# Mutating a minibinder against a KTSC domain-containing protein

The target was a KTSC domain-containing protein from Deferribacter.

Target sequence: MRKDAEQIEVKSYSIEQAQYVTPEKLIFEKAKDGYLHVNRTDDNKFFIYLSDDELNVNYITVPFQIEDMVNLILQAFDEGKKELGTFLLYHLAGLGSVEVEF

Starting binder: MEEDERISSEEIDEMIDELERLRREGDFSEAHDEFLLEVIDFLRESKEEGRGGRLVLLVFQATMRVLRRILRRRRRR

This is the structural model for those sequences.
Amino acid sequence: MRKDAEQIEVKSYSIEQAQYVTPEKLIFEKAKDGYLHVNRTDDNKFFIYLSDDELNVNYITVPFQIEDMVNLILQAFDEGKKELGTFLLYHLAGLGSVEVEF
Amino acid sequence: MEEDERISSEEIDEMIDELERLRREGDFSEAHDEFLLEVIDFLRESKEEGRGGRLVLLVFQATMRVLRRILRRRRRR
Repeated sequence: MRKDAEQIEVKSYSIEQAQYVTPEKLIFEKAKDGYLHVNRTDDNKFFIYLSDDELNVNYITVPFQIEDMVNLILQAFDEGKKELGTFLLYHLAGLGSVEVEF
Repeated sequence: MEEDERISSEEIDEMIDELERLRREGDFSEAHDEFLLEVIDFLRESKEEGRGGRLVLLVFQATMRVLRRILRRRRRR
């Protein structure tokens, strides 16, 4: 069986069908339906998006402040979603930028 | 790159000390205390690499601001 997904790591995502949603809705309502990505913009803001297996971005946020991300991480811990909170924390601090093409 | 400042081990130790102090004083919920412990673990890992960067500092500062705001609200009630 062939692992085709590993051969396409360097690529552009399609945003044609993306819907703008709040970070809270994306993280807590939509994230189970796709692959969550955290990106840093200049000016120390963040945006997140959700992609599918076909490299489409289905949901995306506008950039938001780091304090808003910390509040979302706290909410994840409050809801017993420790793994999600830890994921957000480490990607917040360790990520470079990943561009999303249109 | 060369404009990303390295964070010294001593600076990270100070951040950890501040977070531990906040844990002792804050009487946070179990969930929020777990978050604090995860931030402390993140800082320890950053210390071991000998570099942090502007983002490490910003994460710490945002964490402190958010948690102190929570404490202020609780103390006023």

All structures and binding effects described here were computed, not measured.

## Variant 1: A to I at position 62, V to K at 66

Both mutations lay in the binder's third helix, where A62 touched target I66, and V66 touched target E67, V70 and N71. Evaluated against the starting design, the first baseline, the pair was predicted to be neutral and was not kept.

Binder I62 additionally reached target E67 and V70, while K66 formed a salt bridge with target E67 and a hydrogen bond to N71. Contacts elsewhere both formed and broke, so gains and losses may have cancelled.

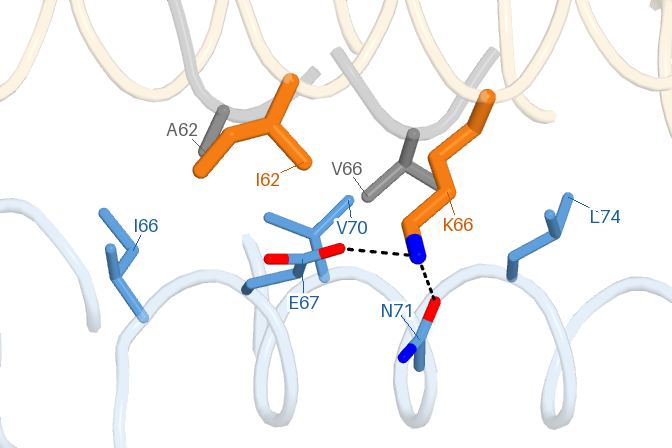
Binder I62 and K66 near target I66, E67, V70 and N71, with old side chains gray, new ones orange and target residues blue. These views use one predicted model apiece and draw its polar contacts as dashes; the discussion ignores those that don't recur across predictions.

## Variant 2: F to W at position 35, A to R at 62

Binder F35, in the second helix, lay against a hydrophobic patch of target V70, I73, L74 and F77, while binder A62 met target I66. The predicted binding call for enlarging both was a large loss.

The binder could not be placed reliably. Either side chain may have crowded the interface, and arginine also brought charge to a nonpolar contact.

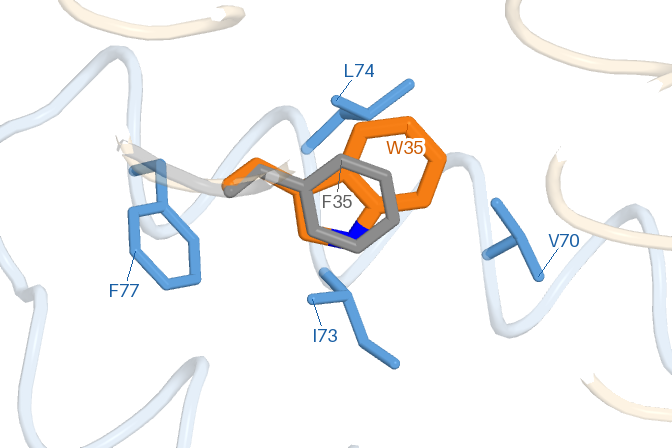
F to W at position 35, overlaid on the baseline pose, with target V70, I73, L74 and F77.

## Variant 3: F to W at position 35, V to A at 59, R to N at 65, V to H at 66

Tryptophan at 35 came with three third-helix mutations. Binder V59 had touched target L92 and A93, R65 had paired with target E67, and V66 had met target E67, V70 and N71. The computed effect on binding, judged against the baseline, was a large reduction.

No dependable pose emerged. Lost nonpolar packing and a lost charge pair could both have contributed.

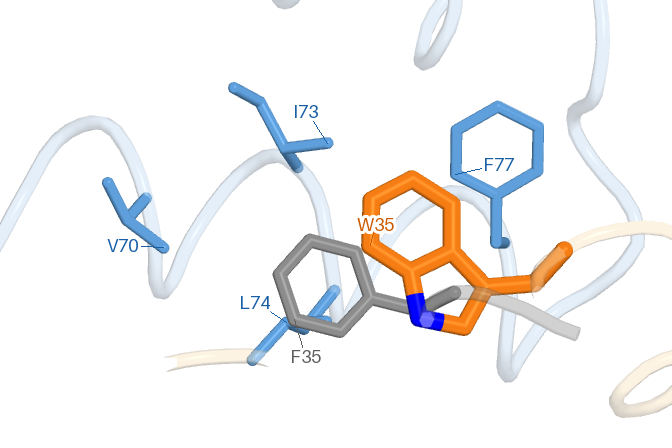
F to W at position 35, beside target V70, I73, L74 and F77.

## Variant 4: A to W at position 62

This mutation alone replaced the binder's small alanine beside target I66. It was evaluated for binding, and the prediction was strongly unfavorable.

The binder's placement was uncertain. Since isoleucine had been accommodated here, the site probably had room for a medium side chain but not a rigid double ring.

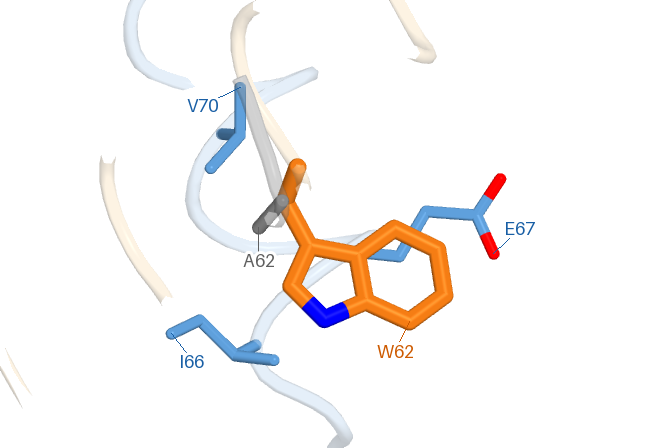
A to W at position 62, beside target I66, E67 and V70.

## Variant 5: E to D at position 34, L to R at 67

Binder E34, in the second helix, had leaned on target F77, and binder L67, in the third, on target L74. The modelled binding call for the pair was a large loss.

Binder D34 still touched target F77 and formed a salt bridge with K82, but binder R67 found no stable partner, and R69 lost its bridge to target E67. Replacing a hydrophobic contact with a charge was the likelier cause, though it was not tested alone.

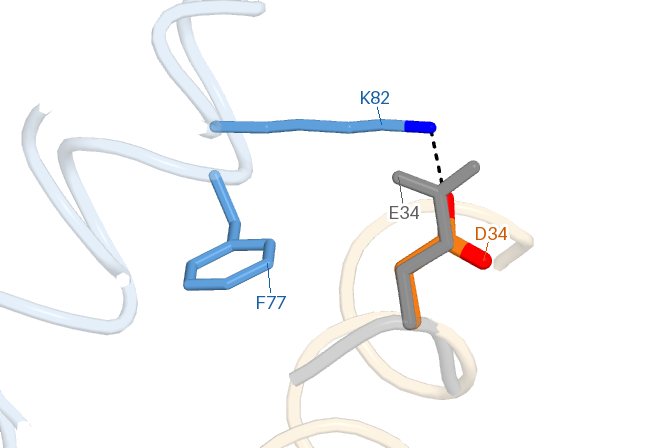
E to D at position 34, beside target F77 and K82.

## Variant 6: A to T at position 31

Binder A31 sat in the second helix against target F77. Relative to the baseline, the predicted effect of threonine was neutral, so alanine stayed.

Binder T31 kept that contact and added a hydrogen bond to target D78. Such a bond may gain little when it merely replaces bonds to water.

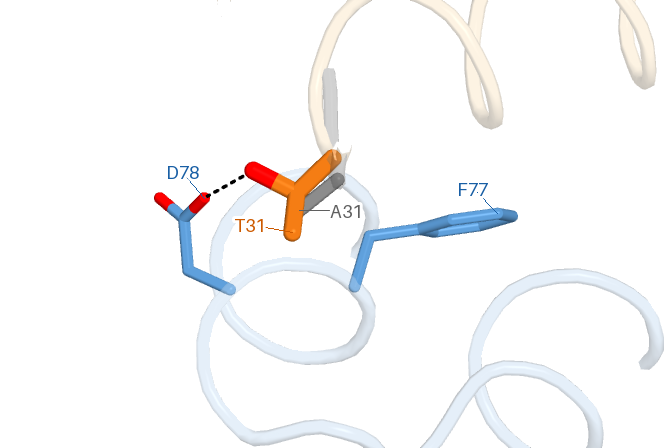
A to T at position 31, beside target F77 and D78.

## Variant 7: H to F at position 32, E to T at 38, L to Y at 55, L to Q at 58

In the binder's second helix, H32 had touched target L74 and hydrogen-bonded to D78, and E38 had touched target F77. In its third, L55 had met target R40, while L58 only grazed target N44 and I66. When the four mutations were evaluated, the computed call was strongly unfavorable.

The binder adopted a different pose, with its F32, T38, Y55 and Q58 on target F77, F102, L95 and A93, respectively. Losing the histidine's hydrogen bond may have contributed, but the rearrangement obscured individual effects.

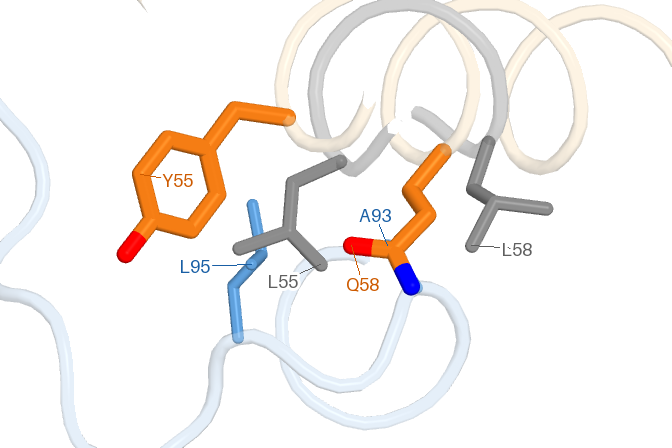
Binder Y55 and Q58 near target A93 and L95, with the old binder overlaid on the new pose.

## Variant 8: E to D at position 34, E to K at 38

These binder glutamates, one helical turn apart, both touched target F77. The predicted binding call for shortening one and reversing the other's charge was a large loss.

No reliable complex was obtained. Binder K38 might have been repelled by target K82, or packing around target F77 might have suffered.

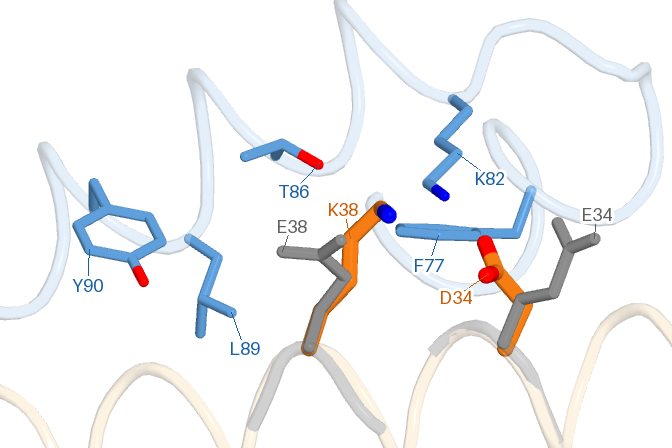
Binder D34 and K38, overlaid on the baseline pose, near target F77, K82 and T86.

## Variant 9: F to Y at position 35, E to F at 38, L to M at 58, V to N at 59

Binder F35 had covered the hydrophobic patch, E38 had touched target F77, L58 had brushed target N44 and I66, and V59 had met target L92 and A93. Against the baseline, the expected effect was a large reduction in binding.

The pose was unresolved. Tyrosine and asparagine put polar groups at nonpolar contacts, where shedding water could have been costly.

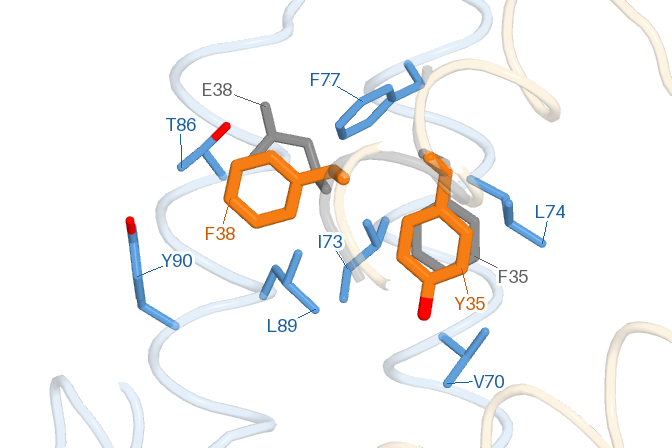
Binder Y35 and F38 near target I73, L74, F77 and L89.

## Variant 10: F to I at position 35

Here only the binder's ring against target V70, I73, L74 and F77 was replaced. Isoleucine was evaluated, and the prediction for binding was strongly unfavorable.

No trustworthy contacts could be assigned. Hydrophobicity alone was apparently insufficient: a shorter, branched side chain probably could not span the patch as phenylalanine did.

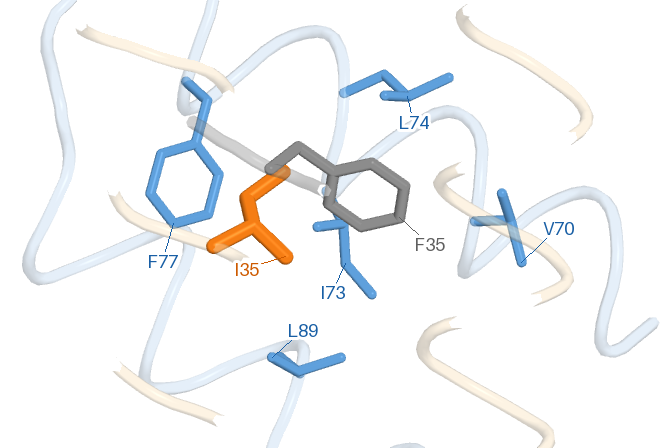
F to I at position 35, beside target V70, I73, L74, F77 and L89.

## Variant 11: R to Q at position 69

Binder R69, in the third helix, formed a salt bridge with target E67. The computed binding call for glutamine was no change, and arginine was retained.

Binder Q69 made no lasting target contact. The bridge seemed dispensable, perhaps because binder R65 also paired with target E67.

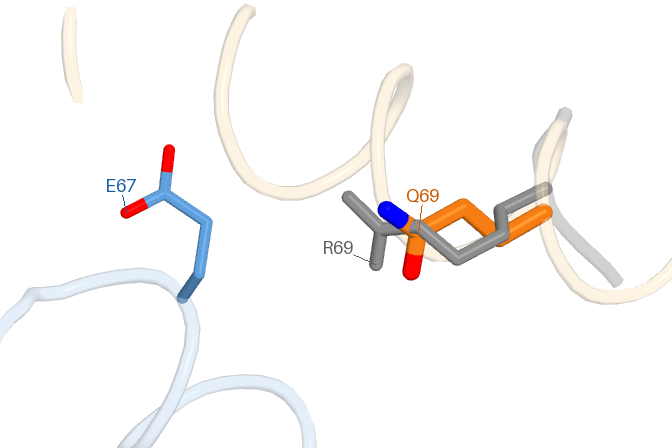
R to Q at position 69, with target E67.

## Variant 12: E to R at position 34, E to S at 38

Both binder glutamates touching target F77 were replaced. The modelled effect on binding, compared with the baseline, was a large reduction.

The binder had no well-defined placement. As in variant 8, making this stretch more positive near target K82 may have hurt, and serine offered little packing surface.

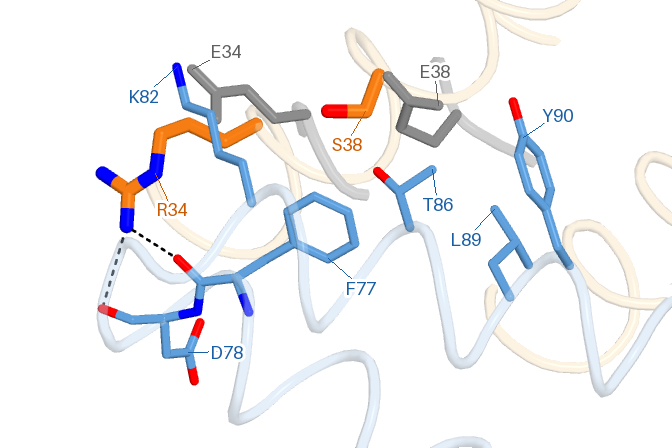
Binder R34 and S38 near target F77, D78, K82 and T86.

## Variant 13: E to D at position 45

Binder E45, late in the second helix, lay against target Y90 and hydrogen-bonded to it. The shorter acid was evaluated, predicted to be neutral and not kept.

Binder D45 preserved the hydrogen bond without the packing, alongside small contact shifts elsewhere. Glutamate's extra length apparently mattered little.

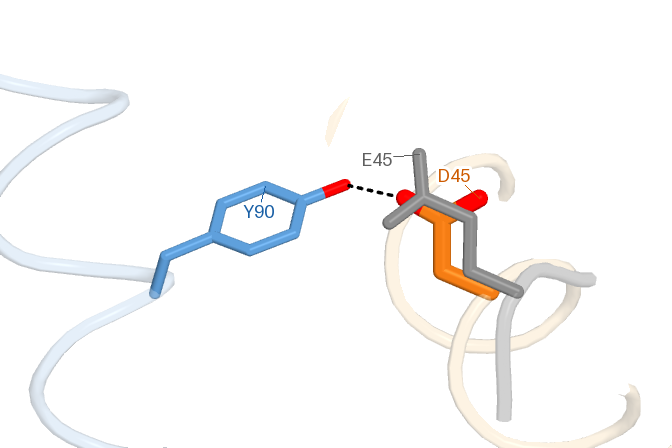
E to D at position 45, beside target Y90.

## Variant 14: E to V at position 38, V to H at 39

In the binder's second helix, E38 had touched target F77 and V39 had touched target L89. The predicted binding call for the pair was a gain, and this variant became the baseline.

Binder V38 kept target F77 and added T86, while H39 maintained the contact with target L89. Valine plausibly suited this largely nonpolar surface better than a carboxylate, but neither mutation was tested separately.

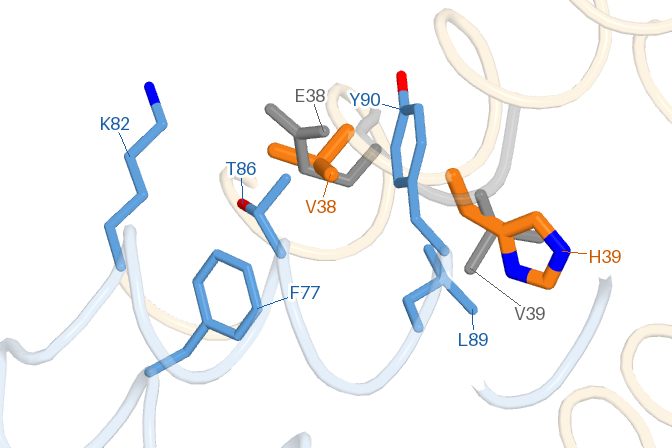
Binder V38 and H39 near target F77, T86 and L89.

## Variant 15: F to I at position 35

This mutation was repeated with V38 and H39 present, where binder F35 touched target I73, L74 and F77. Judged against the new baseline, its computed effect was a large reduction in binding.

Again no credible pose emerged. The same result in two backgrounds strengthened the inference that the ring's shape mattered.

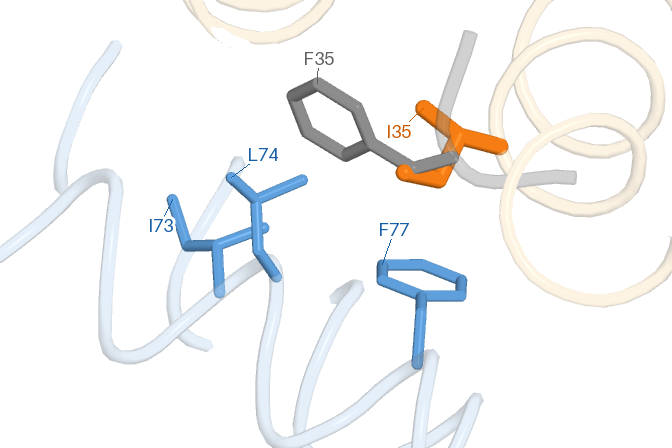
F to I at position 35, beside target I73, L74 and F77.

## Variant 16: F to V at position 42

Binder F42, further along the second helix, rested on target Y90 and A93. Valine was evaluated there, and the predicted call was favorable, so it joined the baseline.

Binder V42 kept target Y90 and exchanged A93 for L89. The smaller side chain may have let the helix settle more comfortably, suggesting that fit mattered more than size here.

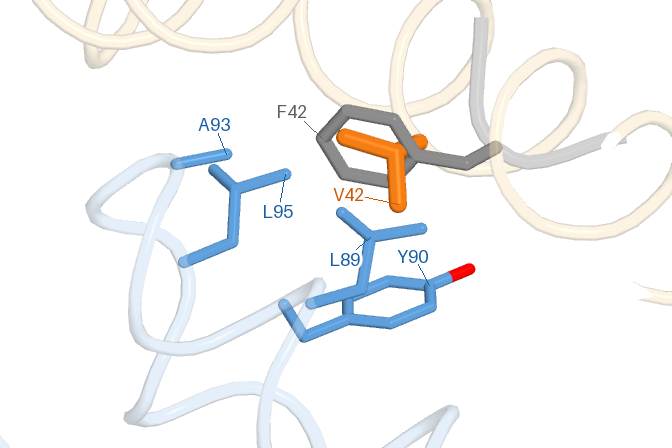
F to V at position 42, beside target L89, Y90, A93 and L95.

## Variant 17: E to L at position 3, E to R at 14, E to L at 49, A to I at 62

Binder E3 in a loop, E14 in the first helix and E49 in the second had no persistent target contacts, while A62 touched target I66. The modelled binding call was a gain, and all four mutations were kept.

Binder L3 reached target N44, L49 skimmed target V98, and R14 still had no stable target partner. Binder I62 touched target I66 and E67. Elsewhere, binder V38 and L58 gained packing, while V59 and R65 lost some. Added nonpolar contact may have helped, but I62 had also appeared in a neutral pair, and no single mutation could be credited.

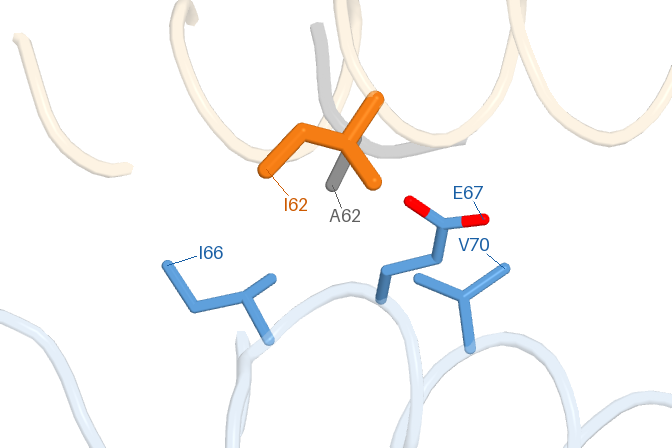
A to I at position 62, beside target I66, E67 and V70.

## The final design and what the target wants

Variant 17 was the best design, predicted to bind far better than the start. It carried the new residues L3, R14, V38, H39, V42, L49 and I62.

Final sequence: MELDERISSEEIDRMIDELERLRREGDFSEAHDEFLLVHIDVLRESKELGRGGRLVLLVFQITMRVLRRILRRRRRR

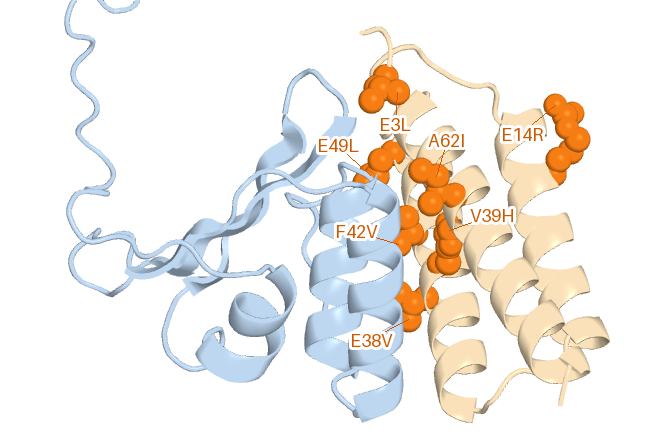
The final complex, with the target pale blue, the binder pale orange and mutated side chains as orange spheres.

The predictions favored a closely fitted, mostly hydrophobic face on two binder helices. The clearest preferences were phenylalanine at 35, against target I73, L74, F77 and L89, and valine over phenylalanine at 42, against target L89 and Y90. Valine at 38, histidine at 39 and isoleucine at 62 were favored within combinations. Binder L55, L58, V59, V66 and L67 completed the nonpolar face.

Around it, binder H32 hydrogen-bonded to target D78, and salt bridges joined binder D4 to target R40, E34 to target K82, and R65 and R69 to target E67. Adding a hydrogen bond at 31, shortening the acid at 45 or removing the bridge at 69 made little predicted difference.

The predictions argued directly against isoleucine at 35 and tryptophan at 62. Less certainly, because the evidence came from combined mutations, they also disfavored larger rings at 35, positive charge at 34, 38, 62 or 67, and smaller or polar side chains at 59.